Antibody mutations against ORF116 of Acidianus filamentous virus 1

A loop glutamine, ringed by hydrogen bonds from the starting antibody, marks this site on ORF116, an uncharacterized protein of Acidianus filamentous virus 1. All structures and outcomes here are computed predictions, plausible but untested by experiment.

Target sequence: MGSYLLNGFSPAMLASGHSVVFFNQIPDVMLCGALTSDELVNAIGHKSTINLINRICQTNLKENRIQVMLQDGDEAFIVVVTERLEEGKVLSDEEITKMFEDGKIKIYYARVHSVV

Starting antibody Fv: VH: QVQLVQSGAEVKKPGSSVKVSCKASGYTFTDYQISWVRQAPGQGLEYLGYIITNLGRANYNEKFKGRVTITADKSTSTAYMELSSLRSEDTAVYYCARLLGYTKKGPEKPVWGQGTMVTVSS VL: DVVMTQSPLSLPVTLGQPASISCRSSQSLQFSKILNGLNWFQQRPGQSPRRLIYKVSNRDSGVPDRFSGSGSGTDFTLKISRVEAEDVGVYYCMQDLYQTPTFGQGTKLEIK

A model of the two together, with the target as the first chain:
């Protein structure tokens, strides 16, 4: 059973065709706490999203484009940016702060339950 | 050597404001959050809020009803906490601390300022 | 807000004997299998607080191994296997999992 860092969720990521996923919107402090775990697998390949997370949590992640299939008991921390960011875009501190104020950065926790 | 050095003690009248400074040295200021915690005489620790120093984005304990403002000046590596509409129950030692820093190895060891006594008396 | 409740609030202990401090949270501090946020702090008389334990059971560097943390869900314990004179002070649990970190009320450890 794994823990993943994702920049999106699709039903195609579910290993079982018969699954229930519980989503909780969470604050950035919980995301930043999860980043301290060696067990968290980064699967965000989008550099601008990685740069954004590093600015928010003051971390040093690198992008890692991998395909993830979520199994029963898996969990994910999902960073959703509702505004398209160009690859390699460097946002200013003011732009990031405004994105938060405008609700353009949302963070979710997901837990997968598969029916056998 | 990682250090947080705070401004000196203050005596304030009810209804006024106080602004406490916290100067960081020995590390890259914009790599870590700064937290503010207070302790009334003979009482426990109370969390006020923190600031994401690179962004200037602060998060506050709702108890303070918007009376607290936390800021950071990247050019001087200094964080500030301002508490307005002071009451006698705001008499406390105010600490800045590097508490919530994260690495892949886990949370960084906390570093505390020496504390700033703020006395609110009528 | 997450309420942190410590027991006992005053803890007189004979030198060399064990001590145990309980902390209960109003909400589970094990939000996920990797995300838990229960910490223990020590404040010696006249000093700034120092962290002893993070993530329930991990000792900070330089913390003696006579200190240990345990617990899950809402119930947590700090143990001192053999109390020494330098252990006098106030001990706080603190959660840093939810939006605003919160401290317990403190447990004053004294040598009787």
């Amino acid at each position: 059973m794994g823990s993943y860092l994702l920049n999106g969720f699709s039903p195609a990521m579910l290993a079982s065709g018969h699954s229930v996923v519980f989503f909780n919107q969470i604050p950035d402090v919980m995301l930043c706490g999860a980043l301290t775990s060696d067990e968290l697998v980064n699967a965000i390949g989008h550099k601008s999203t990685i740069n954004l997370i590093n600015r928010i949590c003051q971390t040093n992640l690198k992008e890692n484009r991998i395909q993830v299939m979520l199994q029963d008991g898996d969990e994910a921390f999902i960073v959703v940016v509702t505004e398209r960011l160009e690859e390699g875009k460097v946002l200013s501190d003011e732009e990031i702060t405004k994105m938060f104020e405008d609700g353009k950065i949302k963070i979710y926790y997901a837990r997968v339950h598969s029916v056998v | 050597q990682v250090q947080l050095v705070q401004s000196g003690a203050e005596v304030k009248k009810p209804g006024s404001s106080v602004k406490v400074s916290c100067k960081a040295s020995g590390y890259t200021f914009t790599d870590y959050q700064i937290s503010w915690v207070r302790q009334a005489p003979g009482q426990g620790l109370e969390y006020l809020g923190y600031i994401i120093t690179n962004l200037g984005r602060a998060n506050y304990n709702e108890k303070f009803k918007g009376r607290v403002t936390i800021t950071a000046d990247k050019s001087t590596s200094t964080a500030y906490m301002e508490l307005s509409s002071l009451r006698s129950e705001d008499t406390a030692v105010y600490y800045c601390a590097r508490l919530l820093g994260y690495t892949k190895k886990g949370p960084e060891k906390p570093v505390w300022g020496q504390g700033t006594m703020v006395t609110v008396s009528s | 807000d997450v309420v942190m409740t410590q027991s006992p609030l005053s803890l007189p202990v004979t030198l060399g004997q064990p001590a145990s401090i309980s902390c209960r949270s109003s909400q589970s501090l094990q939000f996920s299998k990797i995300l838990n946020g229960l910490n223990w702090f020590q404040q010696r008389p006249g000093q700034s607080p120092r962290r002893l334990i993070y993530k329930v059971s991990n000792r900070d560097s330089g913390v003696p191994d006579r200190f240990s943390g345990s617990g899950s869900g809402t119930d947590f314990t700090l143990k001192i296997s053999r109390v020494e004179a330098e252990d006098v002070g106030v001990y706080y649990c603190m959660q840093d999992l939810y939006q605003t970190p919160t401290f317990g009320q403190g447990t004053k450890l004294e040598i009787k």

Numbering is sequential along each chain. Antibody residues are labelled heavy or light, and all others are the target's.

The glutamine, Q58, hydrogen-bonds to heavy T53 and the backbones of heavy T30, heavy Y32 and heavy Q33. Nearby, heavy R57 pairs with D28 and heavy K74 with D93. CDR-L1 covers a largely nonpolar patch around M30, A34, F77 and Y109. Each mutant is made from, and compared with, the best design so far, called the reference.

1. Heavy Y102M replaces a CDR-H3 ring lying against C32, G33 and T36, and light F31M replaces a CDR-L1 ring touching I26, M30 and Y109. The pair is predicted to be harmless but no improvement, so the reference stays. Heavy M102 keeps only T36, while light M31 loses I26 and makes backbone hydrogen bonds to Y109 and R111. These bonds may offset the lost packing.

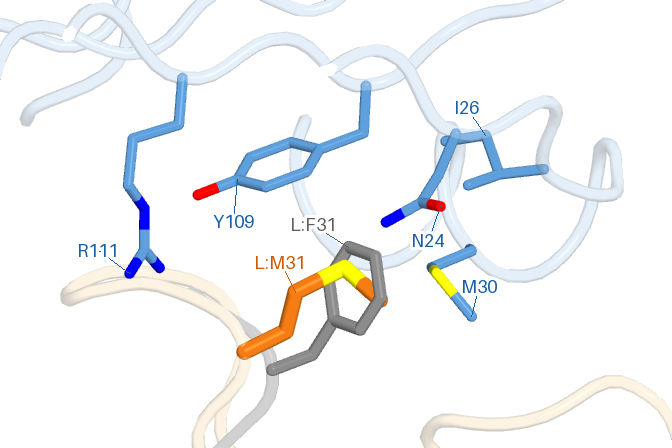
Light F31M near target I26, M30, Y109 and R111, with the old side chain gray, the new one orange and target residues blue. Throughout, dashed lines are the polar contacts of just the one model drawn; the discussion ignores those that don't recur across predictions.

2. Heavy K104Y alters a CDR-H3 residue grazing T36 and D38. In CDR-L1, light I34K changes a side chain nestled among S3, A34, S37, E39, L40 and F77, and light L35S one against M30, G33, A34 and F77. The mutant is far less likely to bind, by the model. No reliable pose emerges. Putting a charge and a small polar group where hydrocarbon covered A34 and F77 is a plausible cause.

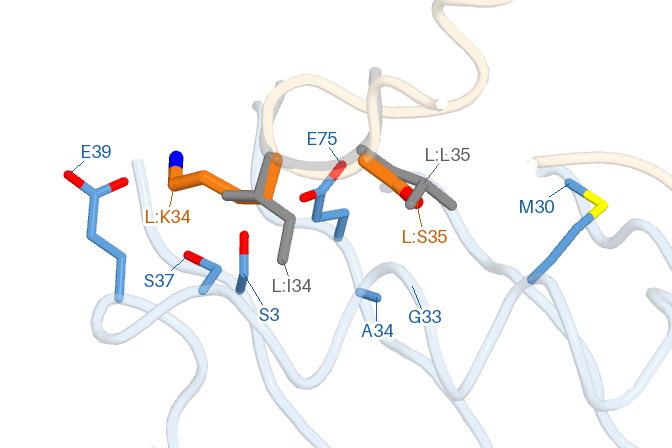
Light I34K and light L35S near target M30, A34, S37 and E39.

3. Heavy Y102R replaces the ring against C32, G33 and T36, and light Q99F changes a CDR-L3 residue that skims V29. The pair is predicted to be helpful and becomes the reference. Heavy R102 now lies against T59, while light F99 still only skims V29. The flexible arginine may suit the polar loop around T59, though neither mutation is tested alone.

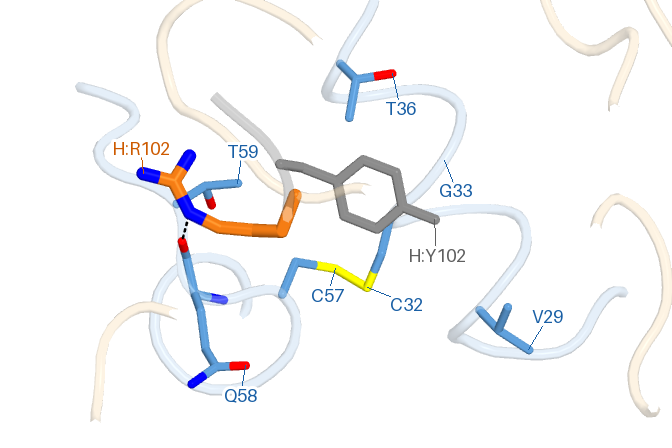
Heavy Y102R near target C32, G33, T36 and T59.

4. Heavy L55F enlarges a CDR-H2 residue touching R55, D93 and I96. Heavy L99Q in CDR-H3 and light Q30I in CDR-L1 change residues with no lasting target contact. The combination is computed to be probably unfavorable. Heavy F55 keeps D93 and I96 but loses R55, and the other two stay off the target. Heavy Q33 loses its bond to Q58 and heavy K74 its salt bridge to D93, which may contribute.

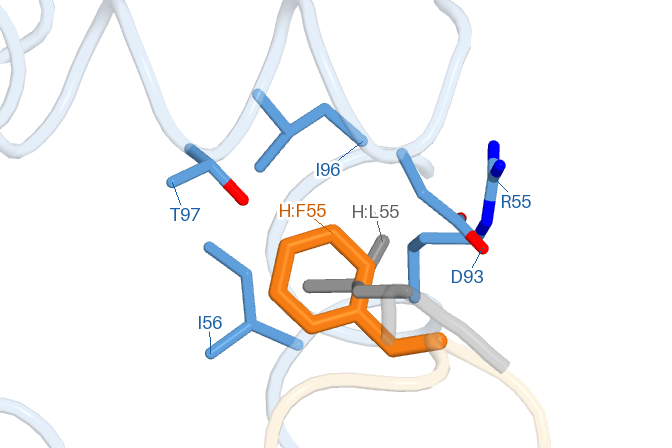
Heavy L55F near target R55, D93 and I96.

5. Light F31L shrinks the residue on I26, M30 and Y109, light I34V shortens the one beside A34, L40 and F77, and light D96F changes a CDR-L3 residue with no stable target contact. Together they are predicted to be very harmful. The complex cannot be placed with confidence, so contacts offer no explanation. Thinner CDR-L1 packing or a disturbed CDR-L3 could be responsible.

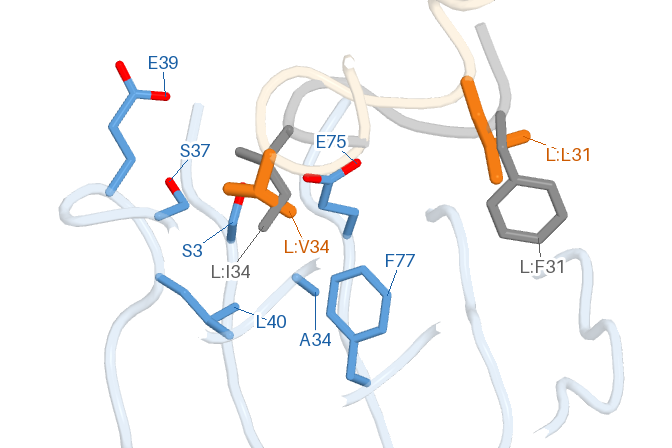
Light I34V and light F31L, with target A34, L40 and F77.

6. Heavy D31K reverses a CDR-H1 charge at the edge of Q58, and heavy L55F again replaces the leucine against R55, D93 and I96. By the model, this mutant is less likely to bind. Both positions keep their partners, but heavy N54 loses its hydrogen bond to Q58, and heavy K74 leaves D93 and sits near the positive R55. The cost may lie in these neighboring changes.

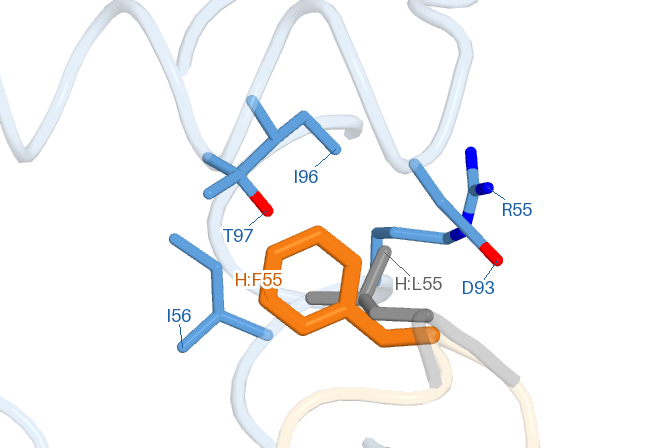
Heavy L55F beside target R55, I56, D93 and I96.

7. Heavy N54R replaces a CDR-H2 residue bonded to Q58 and the backbone of R55. Heavy G101P stiffens CDR-H3 where it brushes T36, and light G37Y adds bulk at a CDR-L1 position off the target. The result is computed to be unfavorable. The pose shifts, heavy P101 meets G33, and heavy R54 approaches the like-charged R55. The CDR-H1 backbone lets go of Q58, which probably outweighs new contacts with P27, D28 and V29.

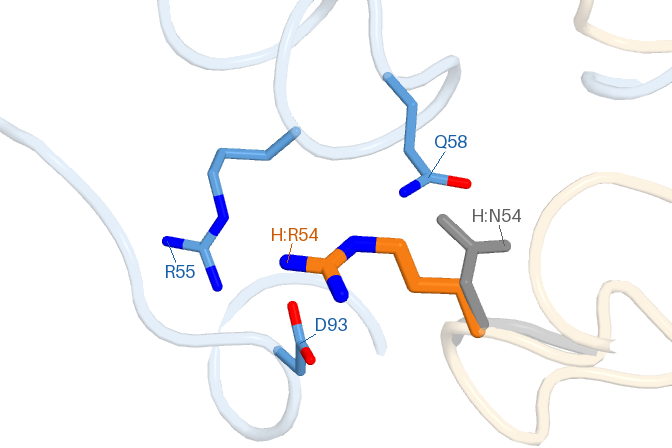
Heavy N54R near target R55, Q58 and D93, with the old binder laid onto the new pose.

8. In CDR-H2, heavy Y50N removes a ring grazing V29 and heavy T53H replaces a hydrogen-bond partner of Q58. Heavy R102Y reverts the arginine against T59. These mutations are predicted to be harmful. Heavy Y102 regains C32, G33 and T36, but heavy N50 has no lasting contact and heavy H53 merely brushes D93. Q58 also loses heavy Y32, heavy Q33 and heavy I52, suggesting that a loosened hold on the glutamine is the cost.

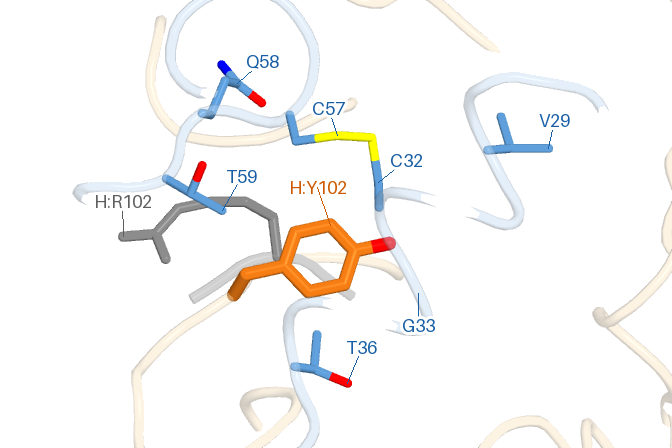
Heavy R102Y near target C32, G33, T36 and T59.

9. Heavy T30Q changes a CDR-H1 residue whose backbone bonds to Q58. In CDR-L1, light S32K replaces a serine against Y109, and light K33Y a lysine bonded to M1 and E75. The mutant is computed to be strongly unfavorable. It has no dependable pose to inspect, but a long cation and a bulky ring may crowd this part of CDR-L1.

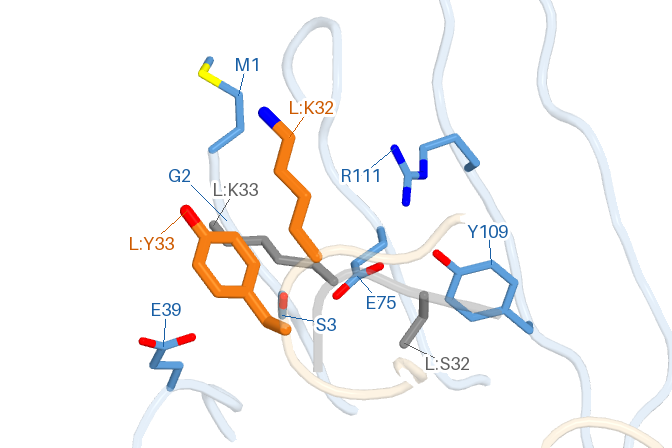
Light K33Y and light S32K near target M1, E75, Y109 and R111.

10. Heavy R57L removes the CDR-H2 arginine that pairs with D28 and touches F100. Heavy R102S shortens the residue on T59, and light S32I enlarges the one on Y109. Binding is less likely, by the model. Heavy L57 keeps F100 without the salt bridge, and heavy S102 only grazes T36. Light I32 adds M30 and F77, but light F31 and light L35 lose M30, so the added bulk seems to displace existing packing.

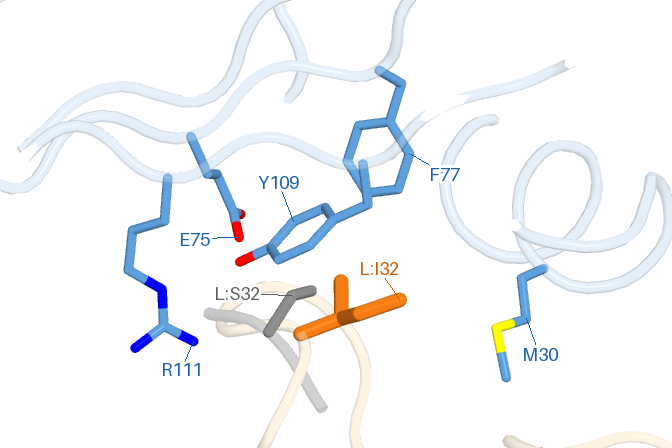
Light S32I near target M30, F77 and Y109.

11. Heavy T30N alters the residue whose backbone bonds to Q58, and light D96F replaces the CDR-L3 aspartate that lacks a target partner. The pair is predicted to be harmful. Heavy N30 keeps the bond and light F96 reaches V29, but light L97 loses M30 and light K33 loses its backbone bond to E75. The new ring may unsettle the light-chain loops.

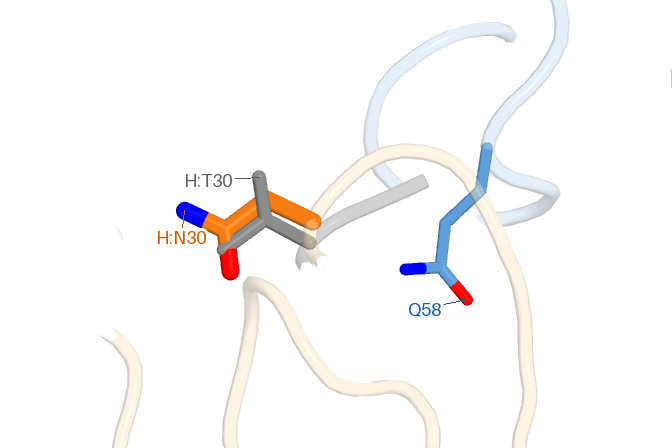
Heavy T30N beside target Q58.

12. Heavy N54Y replaces the asparagine bonded to R55 and Q58, light S32Y the serine on Y109, and light L97Y a CDR-L3 leucine on M30. By the model, the mutant is much less likely to bind. No trustworthy pose results. Large rings at these already occupied positions may simply not fit.

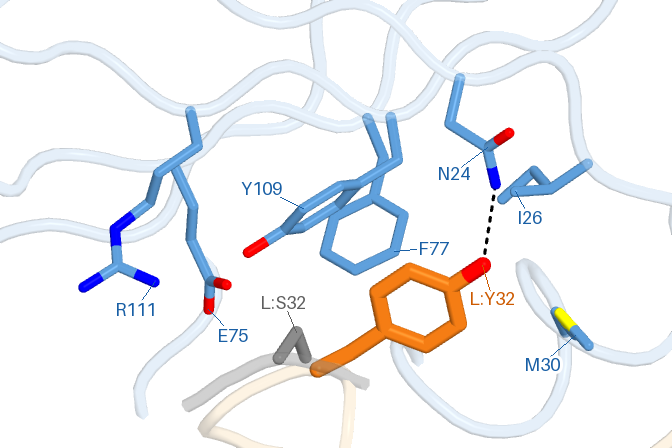
Light S32Y near target M30, F77 and Y109.

13. Heavy I52R replaces a CDR-H2 residue resting against Q58. Light Q30I changes a position off the target, and light I34V trims the side chain among S3, A34, S37, E39, L40 and F77. The set is computed to be favorable and becomes the reference. Heavy R52 forms a salt bridge with D28 and a hydrogen bond to the backbone of I56, while light V34 keeps S3, S37, E39 and F77. The arginine's bonds are a plausible source of the gain, though it is not isolated. The valine now looks unlikely to explain mutant 5 by itself.

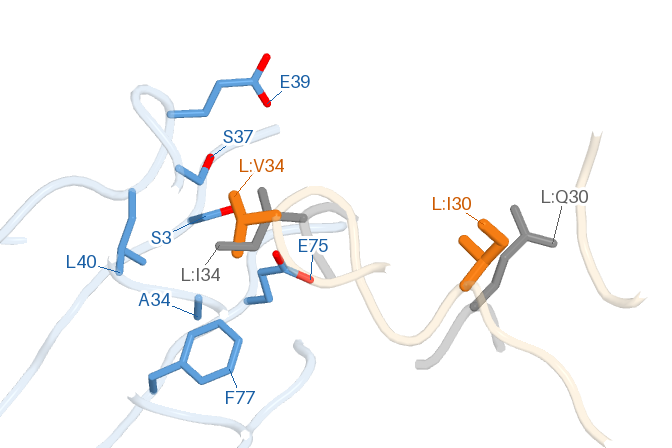
Light I34V and light Q30I, with target S3, S37, E39 and F77.

14. Heavy D31K changes the aspartate grazing Q58, and heavy N54R the asparagine bonded to R55 and Q58. This pair is predicted to be harmful. Heavy K31 stays peripheral, and heavy R54 gains a salt bridge with D93 but lies close to the positive R55. That repulsion, with the loss of backbone bonds from heavy T30 and heavy Q33 to Q58, may outweigh the gain.

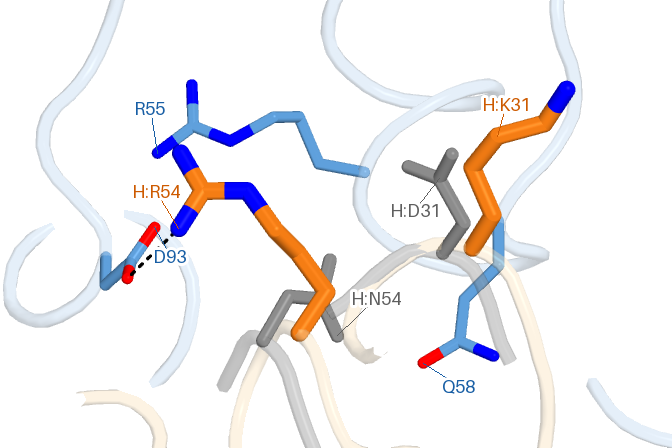
Heavy N54R and heavy D31K near target R55, Q58 and D93.

15. Heavy D31H changes the same peripheral aspartate, heavy R57W the arginine on D28 and F100, and light F31Q the ring on M30 and Y109. The combination is computed to be unfavorable. Heavy H31 still grazes Q58, and heavy W57 spreads over I56, I96, T97 and F100 but gives up D28. Light Q31 keeps only a backbone bond to R111. Lost nonpolar cover there, and lost bonds from heavy Q33 and heavy N54 to Q58, are likely costs.

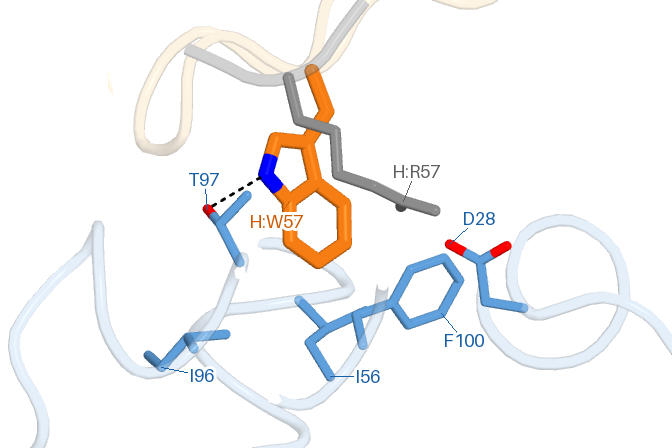
Heavy R57W near target D28, I56, I96, T97 and F100.

16. Within CDR-H2, heavy N54R replaces the asparagine bonded to R55 and Q58, heavy L55F the leucine on D93 and I96, and heavy R57K the arginine on D28 and F100. The mutant is slightly more likely to bind, by the model, and becomes the reference. Heavy R54 bonds to the backbones of target N54 and T59, heavy F55 adds I56, and heavy K57 leaves D28 to heavy R52. Heavy N54R and heavy L55F each appeared in losing mutants, so their value seems to depend on their neighbors. The bonds from heavy Q33 to Q58 and heavy K74 to D93 are lost here too, so neither appears essential.

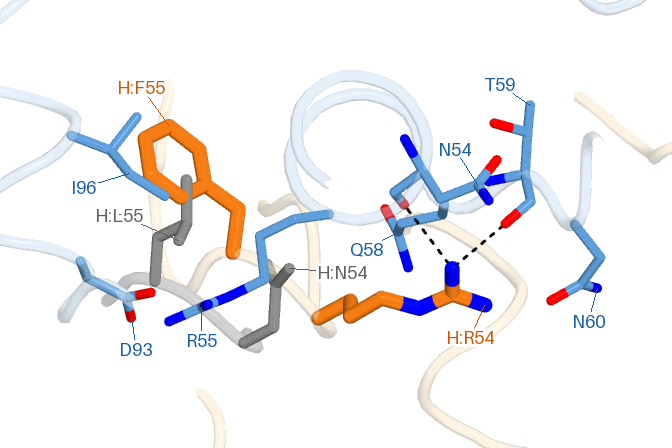
Heavy N54R and heavy L55F near target N54, R55, Q58, T59, D93 and I96.

Mutant 16 is the best design overall. It carries heavy I52R, heavy N54R, heavy L55F, heavy R57K, heavy Y102R, light Q30I, light I34V and light Q99F. By the model it is far more likely to bind than the start, and its interface is predicted with confidence.

Final antibody Fv: VH: QVQLVQSGAEVKKPGSSVKVSCKASGYTFTDYQISWVRQAPGQGLEYLGYIRTRFGKANYNEKFKGRVTITADKSTSTAYMELSSLRSEDTAVYYCARLLGRTKKGPEKPVWGQGTMVTVSS VL: DVVMTQSPLSLPVTLGQPASISCRSSQSLIFSKVLNGLNWFQQRPGQSPRRLIYKVSNRDSGVPDRFSGSGSGTDFTLKISRVEAEDVGVYYCMQDLYFTPTFGQGTKLEIK

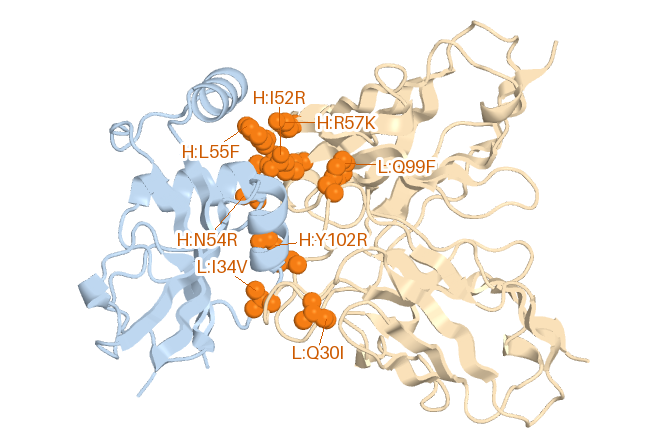
The final complex, with the target pale blue, the binder pale orange and side chains that differ from the start as orange spheres.

The predictions favor a binder that holds both the Q58 loop and the nonpolar patch around M30. Q58 is best served by hydrogen bonds from the backbones of heavy T30 and heavy Y32 and from the small, polar heavy T53. The favored designs place arginine at heavy 52 to pair with D28 and at heavy 102 to reach T59, with leucine or phenylalanine at heavy 55 against I96. Heavy 54 suits asparagine, or arginine when its surroundings let it bond to the target backbone without confronting the charge of R55.

On the light chain, the predictions favor phenylalanine or perhaps methionine at light 31, a small serine at light 32, and lysine at light 33 near E75. Isoleucine or valine at light 34 and leucine at light 35 cover A34 and F77, and light Y98 rests on M30. Mutants with bulk at light 32, polar residues on the nonpolar patch, phenylalanine at light 96 or a replaced heavy D31 are all computed to be unfavorable. Those changes are best avoided, though each was only tried alongside others.